# Side chains at the interface of a minibinder and a Vibrio tetratricopeptide repeat protein

The target was a tetratricopeptide repeat protein from Vibrio.

Target sequence: MKLLKTLLASVALTMGVLSTPVVAKDSPQLSDKTFKVVNKVQELIATEKYSDAIERLNKALGKTSKKYDRAVLLQQMGFLYSMRDDYVKASKYFAEALSLDALPVPVAQQVRYSLAQLYLAEEQFKKSVKTMEKWFAVAETTKEKPQAHAYITLASAYVQMEDYRKAIAPTKKSNCNDEESK

Starting binder: MSKALMRLQMALNSIAYTRPNVSAREVLERLIRIAGSSPADVADTIREYLAENPEDTPFTRIARRVLAEAEREA

Here is the predicted structure of the unmutated complex.
């Protein structure tokens, strides 16, 4: 115990270079009240106390008008219903969270990807395609390299719509196949 | 994606992006409390997440920093 504390103190003395926060300085902040609700809700979801989590989320949504806080609370609702395999409610809450246009881009991209997967599971293939097209458009602006599973999602939605022509490019890109690249 | 990985991903973005200057240690402590787990169990879950998400993204960068903290505590 004492040795571990001494080692931690030694590491702290070596540099501020190693002390960078995990989150950028200019990221938006939740209100303290909403932050506490989110932490409690995640504990309730992890212990499968879904009714209590829903009650706390609804109460918080009724009391806050701040768009960022509302978007995060709606994201938690979408997550909760995903854990319950209620894909219709999950997609509803994720779509509502995105509609506030208040989530940071990396968070919005995660939610958008989840939403596209939920639309696929609901057999709402046109909505899945539109959601993934938006996802790729935003990814182009952020220099994030799309992963194979993103291309598979888009290709699967096109195949399910029987739009095989539009499925070709994402299918090729999901295999990291560059032989016909220009 | 498994439900454990979905829970991890949601916790990482909720904790890390909702509070500026949140340290990797604070994130780890919250993941342990949320999951009711040890630092070693959290580290195993993060390794599984990183194996399924090999690209450099904001989430995998956060996950790697939290993993390093978990390995120090283990």
């Amino acid at each position: 115990m004492k040795l571990l504390k001494t080692l931690l103190a030694s590491v702290a003395l070596t540099m501020g270079v190693l002390s960078t926060p995990v989150v950028a300085k200019d990221s938006p902040q939740l209100s303290d009240k909403t932050f506490k609700v989110v932490n409690k809700v995640q504990e309730l979801i992890a212990t499968e106390k879904y009714s209590d989590a829903i009650e706390r989320l609804n109460k918080a949504l009724g009391k806050t008008s701040k768009k960022y806080d509302r978007a995060v609370l709606l994201q938690q609702m979408g997550f909760l219903y995903s854990m319950r395999d209620d894909y219709v409610k999950a997609s509803k809450y994720f779509a509502e969270a995105l509609s506030l246009d208040a989530l940071p881009v990396p968070v919005a991209q995660q939610v958008r990807y989840s939403l596209a997967q939920l639309y696929l599971a609901e057999e709402q293939f046109k909505k899945s395609v539109k959601t993934m097209e938006k996802w790729f458009a935003v990814a182009e602006t952020t220099k994030e390299k799309p992963q194979a599973h993103a291309y598979i999602t888009l290709a699967s939605a096109y195949v399910q719509m029987e739009d095989y022509r539009k499925a070709i490019a994402p299918t090729k890109k999901s295999n990291c196949n560059d032989e016909e690249s220009k | 994606m498994s439900k454990a990985l979905m829970r991890l991903q949601m916790a990482l973005n909720s904790i890390a992006y909702t509070r500026p200057n949140v340290s990797a240690r604070e994130v780890l402590e919250r993941l342990i409390r949320i999951a009711g787990s040890s630092p070693a169990d959290v580290a195993d879950t993060i390794r599984e997440y990183l194996a399924e998400n090999p690209e450099d993204t904001p989430f995998t960068r956060i996950a790697r920093r939290v993993l390093a903290e978990a390995e120090r505590e283990a």

None of these binders was made or assayed, so every structure and binding effect is a prediction.

## Helix 1 and the adjoining loop

The first trial combined the binder mutations Lys3→Glu, Ser14→Glu and Arg19→Lys, and predicted binding was weaker. Lys3 had formed a salt bridge with target Asp85, Ser14 a hydrogen bond with target Gln42, and Arg19 a salt bridge with target Asp32. The variant could not be placed reliably. Reversing the charge beside Asp85 was one possible cause, and the starting design remained the incumbent.

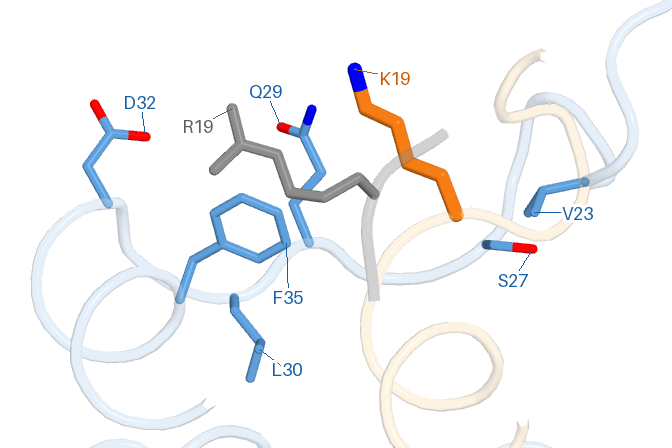
Arg19→Lys near target Leu30, Asp32 and Phe35, with the variant overlaid on the earlier pose, the old side chain gray, the new one orange and target residues blue. Here and below, any dashes link polar atoms that lie close in one sampled model; some don't hold up in repeat predictions, and the text doesn't count them.

With Asn13→Val alone, the modelled interface improved, and the variant became the incumbent. Asparagine had hydrogen-bonded to target Gln75 and Gln110 while resting against Val107. Valine kept only the Val107 contact, and binder Tyr17 gained one with target Val23. A nonpolar group beside Val107 was apparently worth more than the hydrogen bonds, perhaps because it was easier to bury.

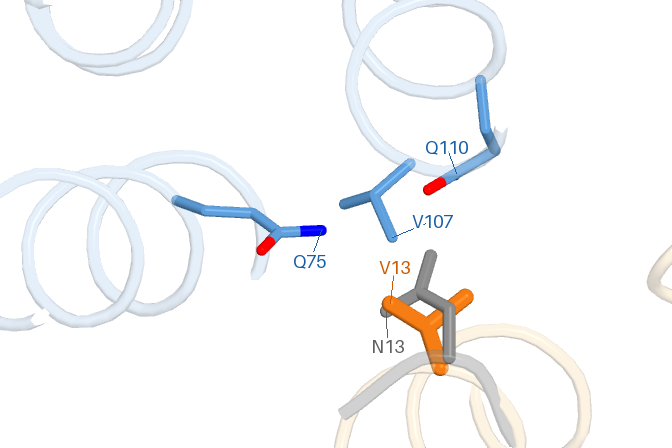
Asn13→Val beside target Gln75, Val107 and Gln110.

Ala16→Tyr together with Ile62→Leu came out far behind in the prediction and was discarded. Ala16 had only grazed target Val22 and Val23, whereas Ile62 had packed against Val22. No dependable pose emerged, so the contacts could not show which mutation was responsible.

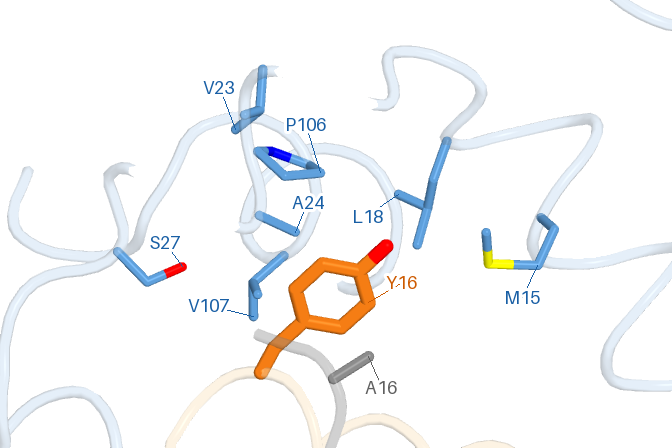
Ala16→Tyr near target Val23, Ser27, Pro106 and Val107.

## The flanks of helix 1

Glu55→Asp was predicted to be very harmful and was not kept. The glutamate, in a binder loop, had lain against target Gln147, and the variant had no well-defined binding position. Since the charge was preserved, the shorter reach of aspartate or its different backbone preferences may have mattered.

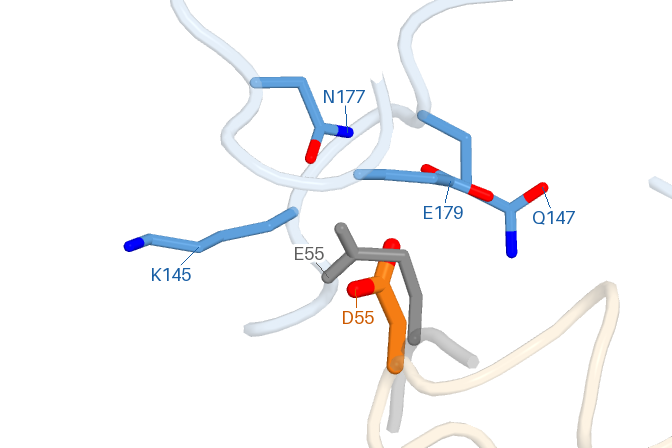
Glu55→Asp near target Lys145 and Gln147, with the variant overlaid on the earlier pose.

The pair Tyr17→Phe and Arg33→Glu was expected to reduce affinity, leaving the incumbent in place. The pose shifted, and Phe17 retained target Val23, Pro106 and Val107 but lost Pro104. Arg33 had formed a salt bridge with target Glu43, whereas Glu33 found no lasting partner. Charge repulsion was plausible, although the missing tyrosine hydroxyl could also have contributed.

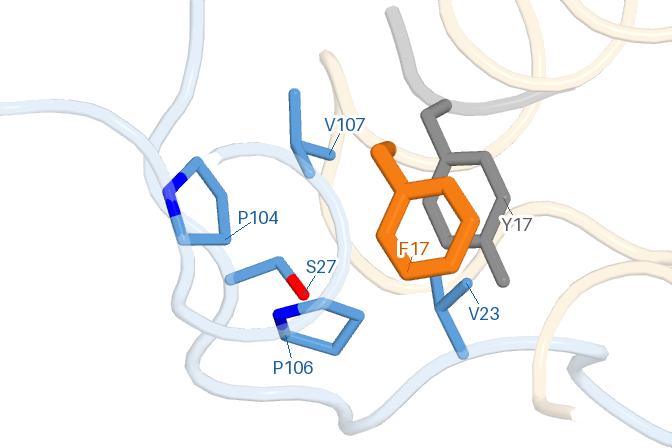
Tyr17→Phe among target Val23, Pro104, Pro106 and Val107.

Under Arg19→Gln, Val27→Ile and Arg65→Val, the modelled interface deteriorated sharply, and the set was rejected. Gln19 kept target Phe35 and added a hydrogen bond to Asn39, while position 27 lost its marginal contact with target Val22. Val65 could not reproduce the arginine's hydrogen bonds to the backbone of target Thr20 and Pro21. The binder also shifted, pulling its Lys3 off target Met83, so no single cause stood out.

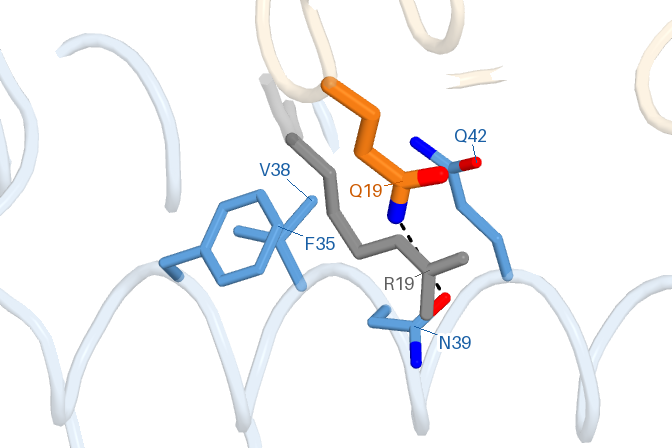
Arg19→Gln near target Phe35 and Asn39, with the old binder overlaid on the new pose.

## The binding face of helix 1

Lys7→Arg was not among the next trial's changes: it combined Arg7→Lys, Ala16→Tyr and Thr18→Leu, came out far ahead in the prediction, and became the incumbent. In a shifted pose, Lys7 exchanged target Phe79 for Met83 and hydrogen-bonded to the backbone of Ala46. Tyr16 spread across target Val23, Pro104, Pro106 and Val107, which alanine had scarcely approached. Leu18 kept target Phe35 but gave up threonine's contacts with Leu30.

Covering a nonpolar patch with an aromatic ring probably helped, though the credit belonged to the whole set. The same tyrosine had fared poorly alongside Ile62→Leu, so its value may have depended on the accompanying mutations.

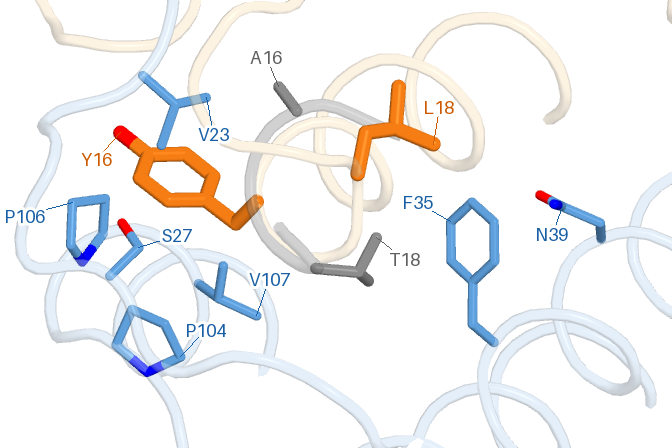
Ala16→Tyr and Thr18→Leu with target Val23, Phe35, Pro104, Pro106 and Val107.

Predicted binding was much weaker with Lys3→Asn and Leu18→Pro, and neither was retained. Lys3 had packed against target Met83 and hydrogen-bonded to its backbone, and Leu18 had touched target Phe35. The variant could not be positioned with confidence. Proline lacks a backbone amide hydrogen and may have distorted the end of helix 1, but its effect was not isolated.

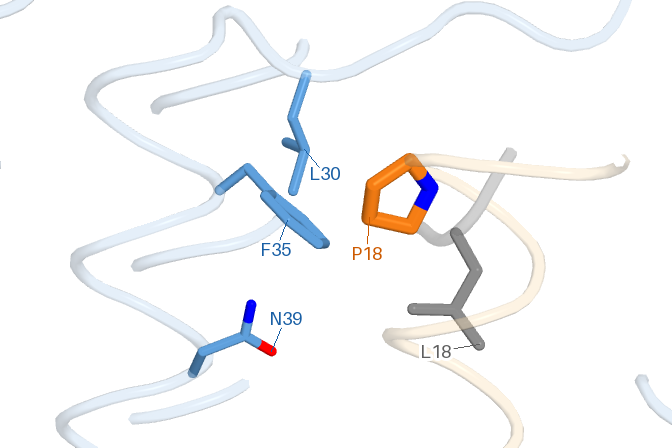
Leu18→Pro near target Leu30, Phe35 and Asn39.

## Around target Val22

Ala24→Pro was predicted to be harmless but brought no clear benefit, so the incumbent stood. Proline, which is often tolerated at the start of a helix, turned a glancing contact with target Val22 into closer packing. Elsewhere, binder Gln9 gained a hydrogen bond to target Gln110 while Lys7 lost target Ala46, changes that may have cancelled.

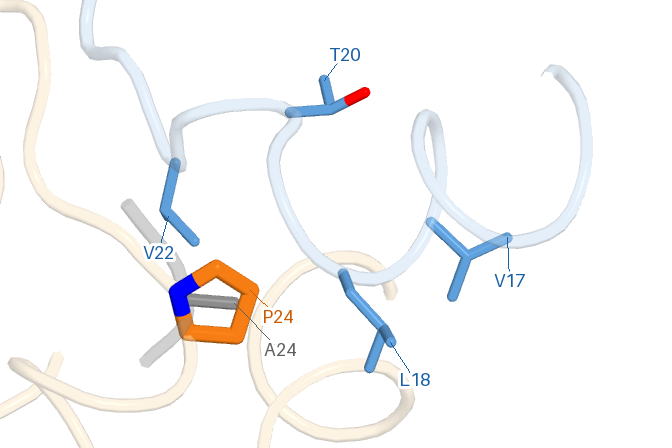
Ala24→Pro near target Thr20 and Val22.

The combination of Lys7→Asp, Ala24→Leu and Arg65→Lys was expected to reduce affinity greatly and was dropped. It altered the residues that had bonded to the target backbone at Ala46 and at Thr20 and Pro21, and added bulk near target Val22. No reliable pose resulted. Aspartate could not have donated lysine's hydrogen bond, which offered one possible explanation.

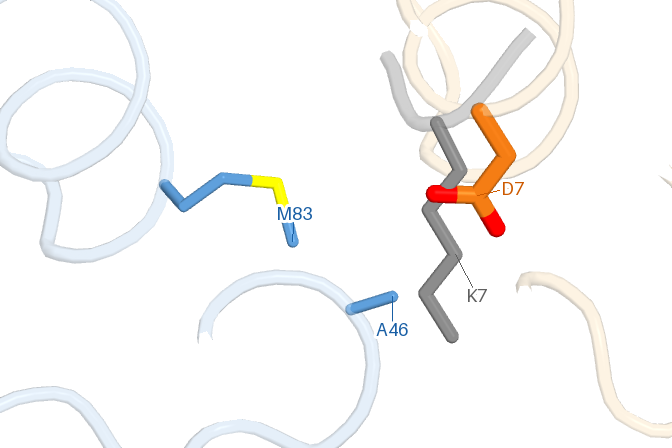
Lys7→Asp near target Ala46 and Met83, with the variant overlaid on the earlier pose.

Val22→Ala with Arg65→Glu was predicted to be helpful, and both were carried forward. Binder Ala22 preserved the main-chain hydrogen bond to target Val22, while Glu65 gave up the arginine's hydrogen bonds and hardly met the target. The gains lay elsewhere: binder Tyr17 bonded to target Gln76, Leu18 reached target Val38, and Tyr16 gained a backbone hydrogen bond with target Ser27 while losing Pro104. Helix 1 may have settled more favorably, but the local contacts did not explain why.

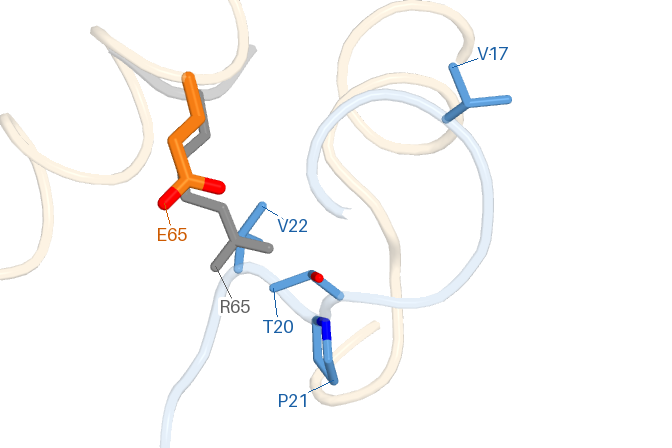
Arg65→Glu near target Thr20, Pro21 and Val22.

## The ends of helix 1 and the loop near target Gln147

The modelled interface deteriorated markedly with Lys3→Val and Asn53→Pro, which were not adopted. Val3 lost target Met83 and merely brushed Tyr50. Asn53 had packed against target Gln147 and hydrogen-bonded to His149, but proline made only faint contact with either. Losing polar anchors at separate edges of the interface probably contributed.

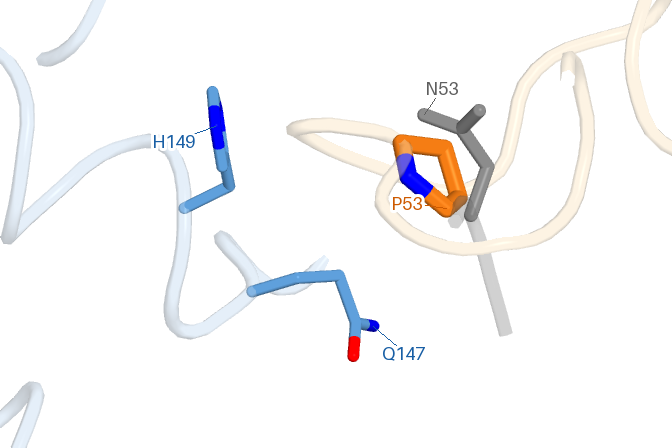
Asn53→Pro beside target Gln147 and His149.

Val13→Thr, Tyr16→His and Leu18→Phe together came out far behind in the prediction, and the incumbent was kept. The binder adopted a different pose. Thr13 hydrogen-bonded to target Gln110 but left Phe79, His16 held none of the tyrosine's contacts, and Phe18 traded target Val38 and Asn39 for Leu30 and Val72. More polar residues at 13 and 16 may have suited the Val107 patch poorly, though the larger residue at 18 could also have displaced the helix.

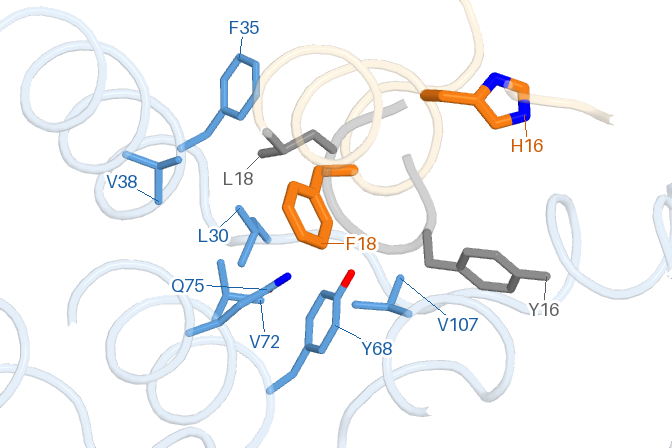
Leu18→Phe and Tyr16→His with target Leu30, Phe35, Val72 and Val107.

Leu18→Gly alone made predicted binding much weaker and was rejected. Leucine had packed against target Phe35, Val38 and Asn39, whereas glycine offered only a backbone hydrogen bond to Gln29. Binder Val13 also lost target Val107. This suggested that leucine helped seat the helix, through its packing, its helical preference or both.

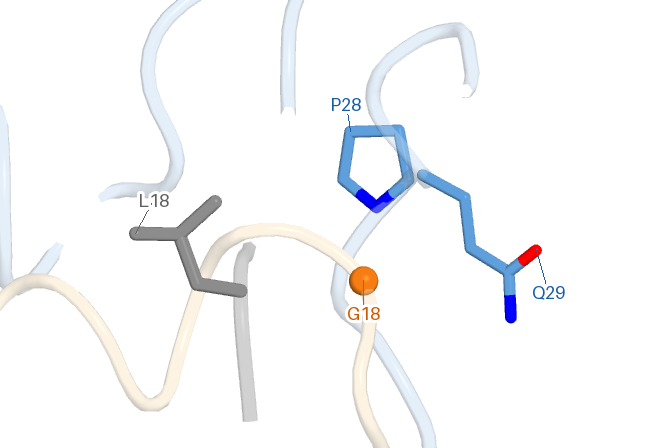
Leu18→Gly near target Pro28 and Gln29, with the old binder overlaid on the new pose.

Lys7→Leu with Leu18→Ala was predicted to be harmful and did not replace the incumbent. Leu7 packed against target Ala46, Phe79 and Met83 but could not form lysine's hydrogen bond, and Ala18 only skimmed target Phe35. The pose shifted, breaking the main-chain bond between binder Ala22 and target Val22. The result was consistent with position 18 needing some bulk, without isolating that effect.

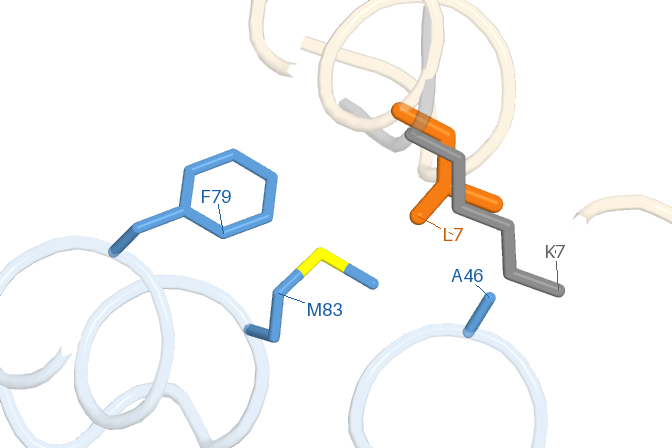
Lys7→Leu beside target Ala46, Phe79 and Met83.

## What the target favored

The best design carried Arg7→Lys, Asn13→Val, Ala16→Tyr, Thr18→Leu, Val22→Ala and Arg65→Glu. Its interface was modelled with confidence, and its predicted binding was far stronger than that of the starting design.

Final binder: MSKALMKLQMALVSIYYLRPNASAREVLERLIRIAGSSPADVADTIREYLAENPEDTPFTRIAREVLAEAEREA

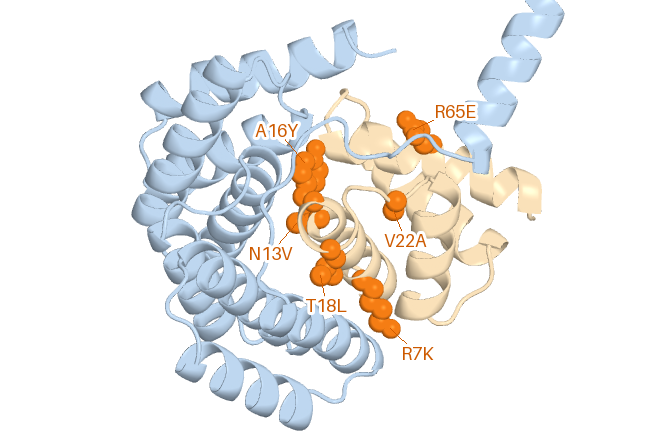
The whole final complex, with the target pale blue, the binder pale orange and side chains that differ from the start as orange spheres.

The predictions favored a largely nonpolar face on helix 1. Single mutations supported valine at 13, against target Phe79, Val107 and Gln110, and leucine at 18, against target Phe35 and Val38. Tyr16 covered target Val23, Pro106 and Val107, while Tyr17 combined packing with hydrogen bonds to target Gln75 and Gln76, although neither was varied alone.

At the edges, the predictions favored glutamate over aspartate at 55, which in the final model formed a salt bridge with target Lys145. Combined mutations gave less direct support to lysines at 3 and 7, which bonded to the target backbone at Met83 and Ala46, and to Asn53 beside target His149. Binder position 22 bound through its main chain, so alanine sufficed, and arginine at 65 was dispensable.

The clearest changes to avoid were glycine at 18 and aspartate at 55. Acidic residues at 3, 7 or 33, proline at 18 or 53, and threonine at 13 with histidine at 16 were also disfavored, though only in combination with other mutations.